# Mutating a nanobody against a DUF4242 domain-containing protein

Target, a DUF4242 domain-containing protein: MARFLIERHIPGIEKMGPAELKAVARKSNNVLAELGSTIRWEHSFILNGKTFCVYEAPDEELIREHARLSGFPCNSILPVAGLLDPSMGE

Starting nanobody: EVQLVESGGGTVQPGGSLRLSCEVSGTSVDKLDLGWDRQAPGKQRELVATIYSFGVILYADSVKGRFAISRDKDKNTVYLEMNNLKPEDTAVYYCDVKRLNSNLILEHLSWGQGTQVTVSS

The two are predicted to dock like this:
Amino acid sequence: MARFLIERHIPGIEKMGPAELKAVARKSNNVLAELGSTIRWEHSFILNGKTFCVYEAPDEELIREHARLSGFPCNSILPVAGLLDPSMGE
Amino acid sequence: EVQLVESGGGTVQPGGSLRLSCEVSGTSVDKLDLGWDRQAPGKQRELVATIYSFGVILYADSVKGRFAISRDKDKNTVYLEMNNLKPEDTAVYYCDVKRLNSNLILEHLSWGQGTQVTVSS
């Protein structure tokens, strides 16, 4: 299992309200259920016209398959080497 | 080559209805994020409605409840049903691909010239 950062270009995503975002999340969740328990969506950051999504998966192929089945863009997939946070400097 | 052709514009009275069509060739409509923009004289182009390939629809606040976007895979066409039209809806309406792969721009996409909608008493 590895963690990935996925860039998705979605023009207008920043203008979506709760109802639209609920529909996006439901689409993602339905595809995750089809793919099984080895892929997990942690959360996504919404920016102007794009998202950065954090997933755990065994490899990039399963992330690309999730994007294909959902119709979500998958502009880049970056493996995460680690996490750094302020508590590590204590 | 992907081509977009708009039609269905015209002149209507306030409160009237129109249906715009955007006929797509070169690819399937359900593989694109497609939508409608509009531009009134002397104003900036504004987003009206988008139907994303993942099935979600986004409307501008000014048209929610009055306009409906849809797509027909058999005819490879995106529609904009416009109801309860107001003078402020007067503009040229453009069918637009909202998401492009970088290799699909300019040389492989042919834009339409838009379709005029005029709402006047």
């Amino acid at each position: 299992m590895a963690r990935f950062l996925i860039e998705r270009h979605i023009p207008g995503i920043e203008k979506m309200g709760p109802a639209e975002l609920k529909a996006v999340a439901r689409k993602s969740n339905n595809v995750l259920a089809e793919l099984g328990s080895t892929i997990r969506w942690e959360h996504s950051f919404i920016l102007n016209g794009k998202t950065f999504c954090v997933y755990e998966a065994p490899d990039e192929e399963l992330i690309r398959e999730h994007a294909r089945l959902s119709g979500f863009p998958c502009n880049s997939i970056l493996p995460v080497a680690g996490l750094l946070d302020p508590s590590m400097g204590e | 080559e992907v081509q977009l052709v708009e039609s269905g514009g015209g002149t209507v009275q306030p409160g009237g209805s129109l249906r715009l069509s955007c006929e797509v060739s070169g690819t399937s409509v359900d593989k694109l994020d497609l939508g409608w923009d509009r531009q009134a004289p002397g104003k900036q182009r504004e987003l009206v409605a988008t139907i994303y390939s993942f099935g979600v629809i986004l409307y501008a606040d000014s048209v929610k409840g009055r306009f409906a976007i849809s797509r027909d895979k058999d005819k490879n066409t995106v529609y904009l049903e416009m109801n309860n039209l107001k003078p402020e809806d007067t503009a040229v309406y453009y069918c637009d691909v909202k998401r492009l792969n970088s290799n699909l721009i300019l040389e492989h996409l042919s834009w339409g010239q838009g379709t005029q909608v005029t709402v006047s008493s």

The target site combines loop residues Ile10, Pro11, Gly12, Met16 and Gly71 to Cys74 with helical residues including Lys15, Glu20, Ala23, Val24, Ala67 and Arg68. At the start, the nanobody meets it mainly through CDR2, using Tyr52, Ser53, Phe54, Val56 and Leu58. Numbering runs sequentially along each chain, without an antibody scheme.

All structures and binding changes here are computed, and none is confirmed by measurement. Each round mutates the baseline, the best nanobody so far, and is compared with it.

## Round 1: Leu104Glu

Problem: What does Leu104Glu do in CDR3?

Solution: It is predicted to bind better and becomes the baseline. Neither residue contacts the target steadily, but nanobody Lys98 now meets target Pro11, and nanobody Ser102 meets target Pro73 and Cys74. The benefit may come from a resettled loop.

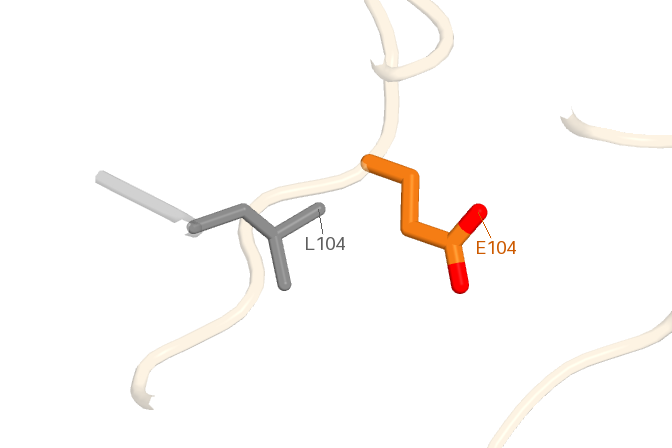
Leu104Glu, with the old binder laid onto the new pose: the old side chain is gray, the new one orange, and target residues, blue in these close-ups, are too distant to be drawn. Throughout, dashed lines are the polar contacts of just the one model drawn; the text follows the consensus of the predictions, so the two can differ.

## Round 2: Lys98Trp

Problem: How does the aromatic CDR3 mutation Lys98Trp fare?

Solution: It brings a predicted gain and is carried forward. Lysine touches target Pro11, whereas tryptophan has no steady partner in this model. Nanobody Leu100 now lies against target Gly71, Phe72 and Pro73, while nanobody Arg99 and Ser102 lose Pro73, and Arg99 loses a hydrogen bond to the Gly71 backbone. This exchange for nonpolar packing may explain the gain.

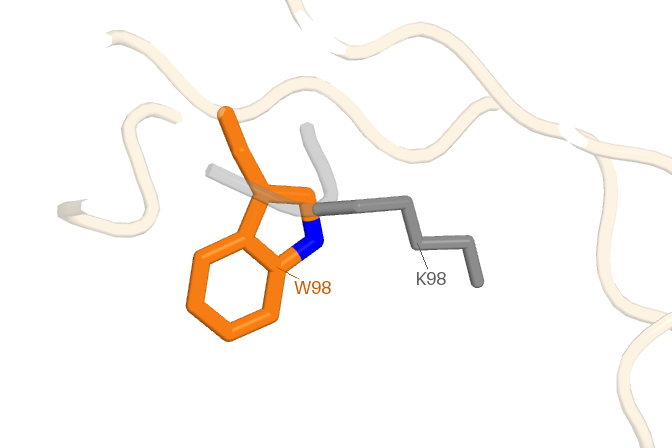
Lys98Trp, with the old binder laid onto the new pose and no target residue near enough to draw.

## Round 3: Leu106Glu

Problem: What follows from adding charge to CDR3 with Leu106Glu?

Solution: The variant is predicted to bind worse. Leucine rests on target Pro11 and Pro73, while glutamate holds neither. Nanobody Leu100 also loses its packing, although Arg99 regains target Pro73. A carboxylate probably suits these nonpolar rings poorly.

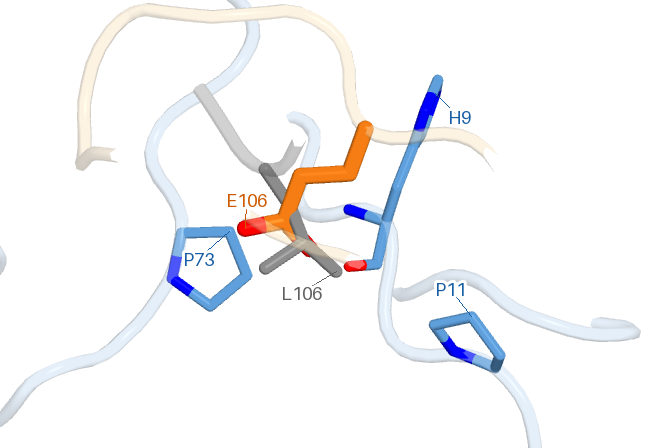
Leu106Glu beside target His9, Pro11 and Pro73.

## Round 4: Leu100Met

Problem: Does Leu100Met in CDR3 change the prediction?

Solution: It is predicted to be neutral, so leucine stays. Both side chains cover target Gly71, Phe72 and Pro73, suggesting that this patch accepts either nonpolar shape.

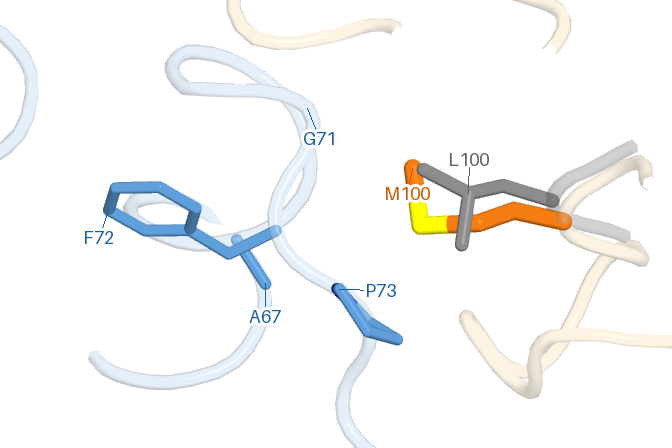
Leu100Met beside target Ala67, Gly71, Phe72 and Pro73.

## Round 5: Phe54Leu

Problem: What is the effect of Phe54Leu in CDR2?

Solution: The predicted loss is large. Phenylalanine spans target Ile10, Met16, Val24, Gly71 and Phe72, and with leucine the complex cannot be modelled confidently. Nonpolar character alone seems insufficient here.

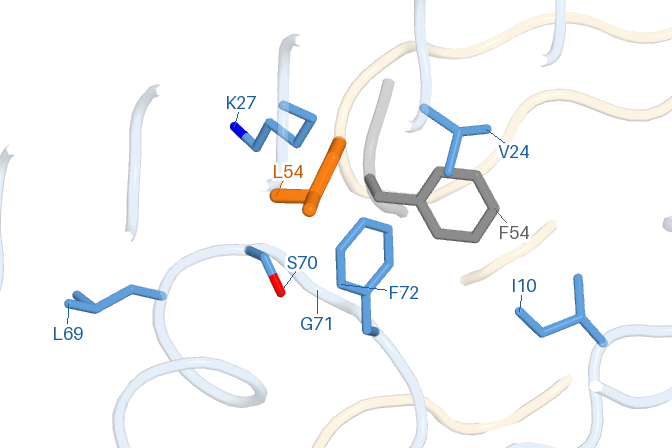
Phe54Leu laid onto the earlier pose, near target Ile10, Val24, Lys27, Gly71 and Phe72.

## Round 6: Ile57Tyr

Problem: How does CDR2 respond to Ile57Tyr?

Solution: Predicted binding is about the same, and isoleucine is retained. Either residue only grazes target Glu20, so the added ring apparently finds little to engage.

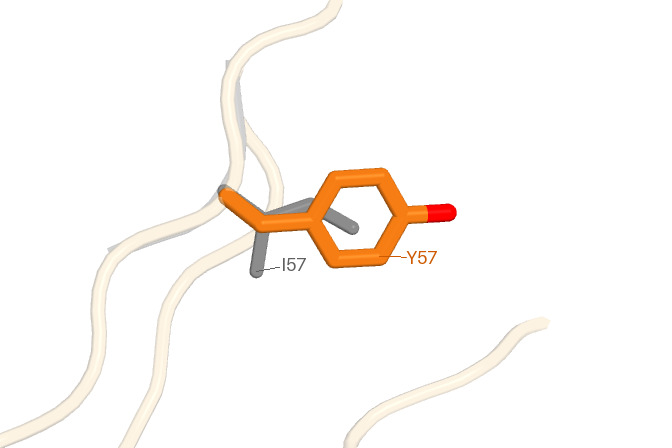
Ile57Tyr, with no target residue within drawing range.

## Round 7: Leu58His

Problem: What happens with the more polar Leu58His in CDR2?

Solution: By the model, this variant is less likely to bind. Leucine covers target Gly12, Lys15 and Met16. Histidine keeps the last two and hydrogen-bonds to target Glu20, but gives up Gly12. The new bond apparently fails to compensate for leucine's nonpolar fit.

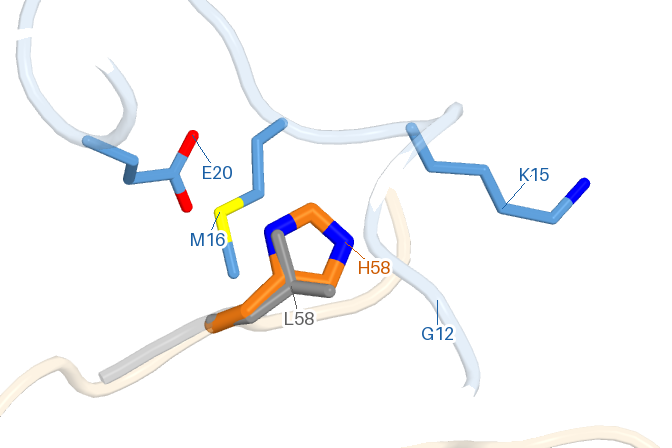
Leu58His beside target Gly12, Lys15, Met16 and Glu20.

## Round 8: Phe54Asn

Problem: Where does Phe54Asn leave predicted binding?

Solution: It is predicted to be strongly deleterious, and no reliable pose emerges. A small polar amide is probably a poor substitute for the ring among target Ile10, Met16, Val24 and Phe72.

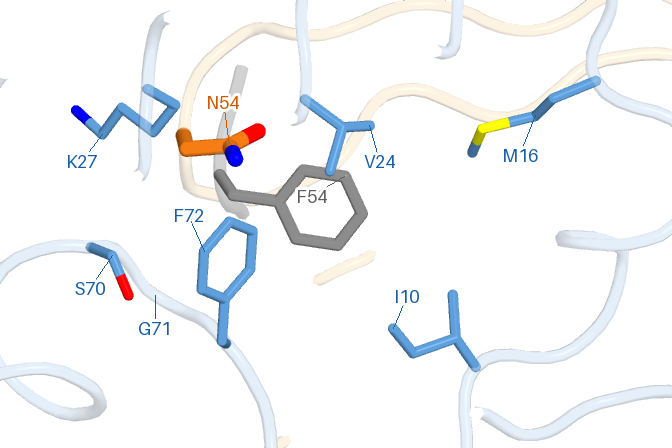
Phe54Asn laid onto the earlier pose, near target Ile10, Met16, Val24, Gly71 and Phe72.

## Round 9: Leu106Ile

Problem: What comes of the isomer swap Leu106Ile?

Solution: The variant is predicted to bind far worse. Leucine's contacts with target Pro11 and Pro73 vanish. Nanobody Leu100 also loses target Gly71 and Phe72, and nanobody Glu104 loses target Arg68. Isoleucine is similarly nonpolar but branches nearer the backbone. Since glutamate also does worse, leucine's particular shape may help seat CDR3.

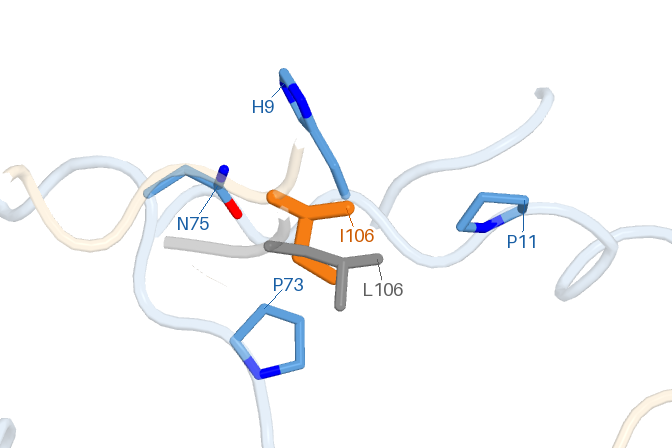
Leu106Ile beside target His9, Pro11, Pro73 and Asn75.

## Round 10: Phe54Gly

Problem: What does removing a side chain with Phe54Gly do?

Solution: A large predicted loss follows, with no dependable pose. Glycine has nothing to fill the space between target Ile10, Val24 and Phe72. Together with leucine and asparagine, it suggests that the ring's bulk and shape matter.

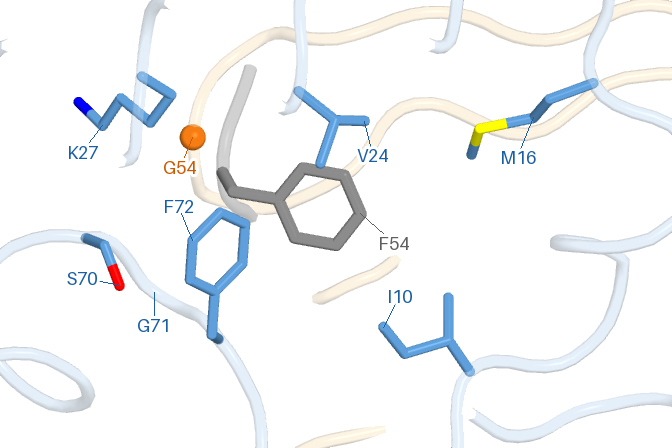
Phe54Gly laid onto the earlier pose, near target Ile10, Met16, Val24, Gly71 and Phe72.

## Round 11: Asp33Thr

Problem: How does removing a CDR1 charge with Asp33Thr turn out?

Solution: It is predicted to be beneficial and joins the baseline. Neither residue has a steady target contact. Nanobody Val56 loses target Met16 and nanobody Leu106 loses target Pro11, so the contacts do not explain the gain.

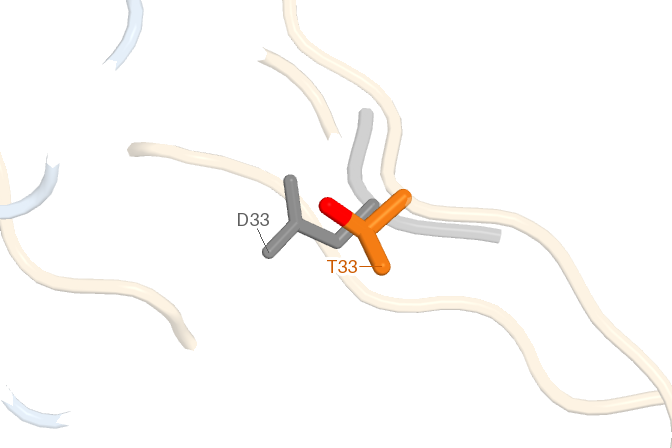
Asp33Thr, with no target residue close enough to show.

## Round 12: Val56Ala

Problem: What results from shortening a CDR2 side chain with Val56Ala?

Solution: The result is a predicted loss. Valine sits against target Glu20, Ala23 and Val24, while alanine merely brushes these and Met16. Nanobody Glu104 also loses target Ala67. Alanine seems too short to pack against this helix.

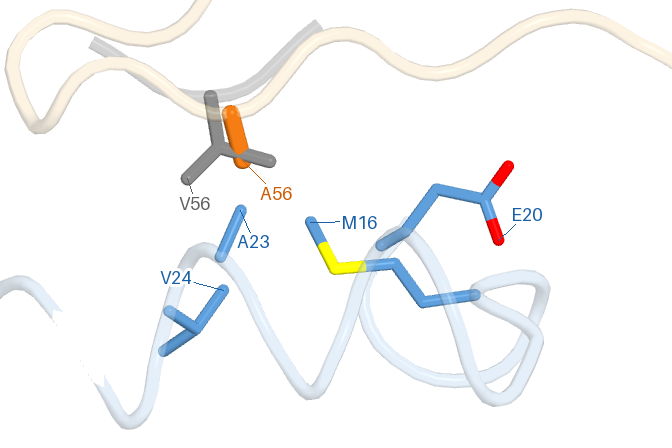
Val56Ala beside target Met16, Glu20, Ala23 and Val24.

## Round 13: Leu58Glu

Problem: How does the acidic Leu58Glu compare with the baseline?

Solution: The model makes it far less likely to bind. Leucine's packing on target Gly12, Lys15 and Met16 gives way to an uncertain pose. As with histidine, polarity seems unwelcome, and nearby target Glu20 may repel the charge despite the presence of Lys15.

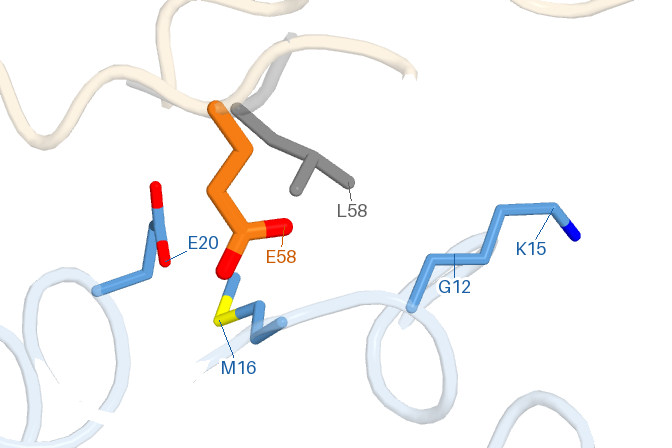
Leu58Glu laid onto the earlier pose, near target Gly12, Lys15, Met16 and Glu20.

## Round 14: Val56Ile

Problem: What does the extra carbon of Val56Ile bring?

Solution: Predicted binding is essentially unchanged, so valine stays. Isoleucine keeps target Ala23 and Val24 but drops Glu20. Nanobody Phe54 trades target Met16 and Val24 for Lys27, nanobody Ser53 loses its hydrogen bond to target Gly71, and nanobody Leu106 regains target Pro11. These shifts may roughly cancel.

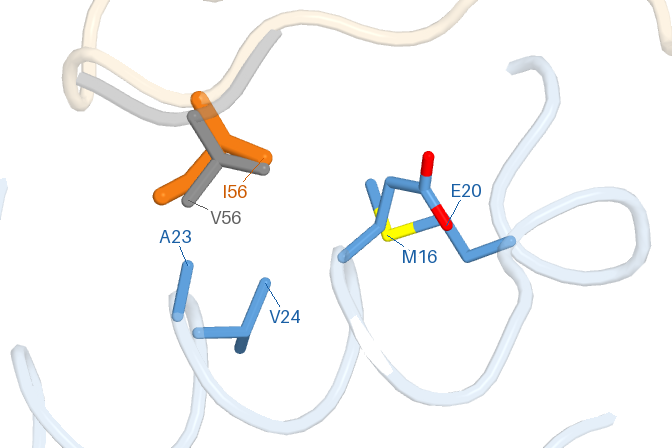
Val56Ile beside target Met16, Glu20, Ala23 and Val24.

## Round 15: Asn103Glu

Problem: What difference does Asn103Glu make in CDR3?

Solution: It is predicted to be neutral and is not kept. Asparagine skims target Cys74, and glutamate skims Cys74 and Arg64, probably too lightly for its charge to help.

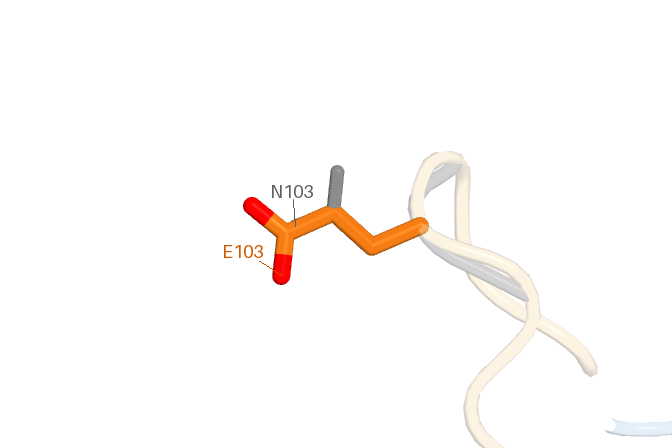
Asn103Glu, with no target residue near enough to draw.

## Round 16: Phe54Leu

Problem: How does Phe54Leu fare now that the baseline carries Thr33?

Solution: Again it is predicted to bind far worse. This time a pose emerges, in which leucine keeps only target Phe72 and loses Ile10, Met16, Val24 and Gly71. This supports the inference that the ring bridges the site.

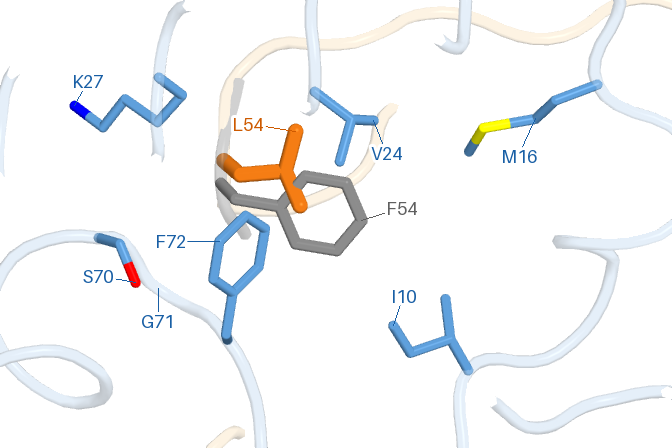
Phe54Leu beside target Ile10, Met16, Val24, Gly71 and Phe72.

## The resulting design

The best design carries Leu104Glu, Lys98Trp and Asp33Thr, and is predicted to bind far better than the start.

Final nanobody: EVQLVESGGGTVQPGGSLRLSCEVSGTSVDKLTLGWDRQAPGKQRELVATIYSFGVILYADSVKGRFAISRDKDKNTVYLEMNNLKPEDTAVYYCDVWRLNSNEILEHLSWGQGTQVTVSS

Its modelled interface is confident and includes contacts not seen when these mutations first appear. Nanobody Trp98 rests on target Pro11. Nanobody Glu104 packs against target Ala67, Arg68 and Cys74, forming a salt bridge with Arg68 and a backbone-to-backbone hydrogen bond with Cys74. Nanobody Lys31 hydrogen-bonds to the target's Arg68 backbone, and framework Lys64 pairs with target Glu20.

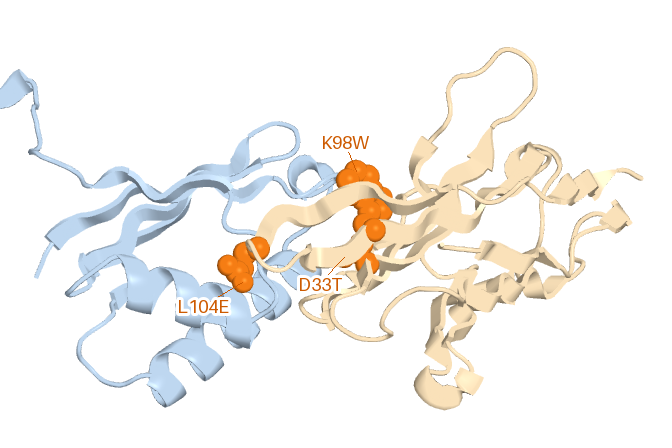
The final complex, with the target pale blue, the binder pale orange and the side chains that differ from the start as orange spheres.

## What this target wants

The predictions favor a nonpolar CDR2 core: phenylalanine at 54 to span target Ile10, Met16, Val24 and Phe72, valine or isoleucine at 56 against the helix, and leucine at 58 over target Met16. Nanobody Tyr52 and Ser53, never mutated here, hydrogen-bond to the target backbone at Pro11 and Gly71.

In CDR3, they favor leucine or methionine at 100 over target Gly71 to Pro73, leucine at 106, tryptophan at 98 and glutamate at 104 near target Arg68. Threonine is preferred to aspartate at CDR1 position 33, for unclear reasons. Nanobody positions 57 and 103 tolerate the substitutions tried.

The predictions argue against smaller side chains at 54 or 56, polar or charged ones at 58, and either glutamate or isoleucine at 106.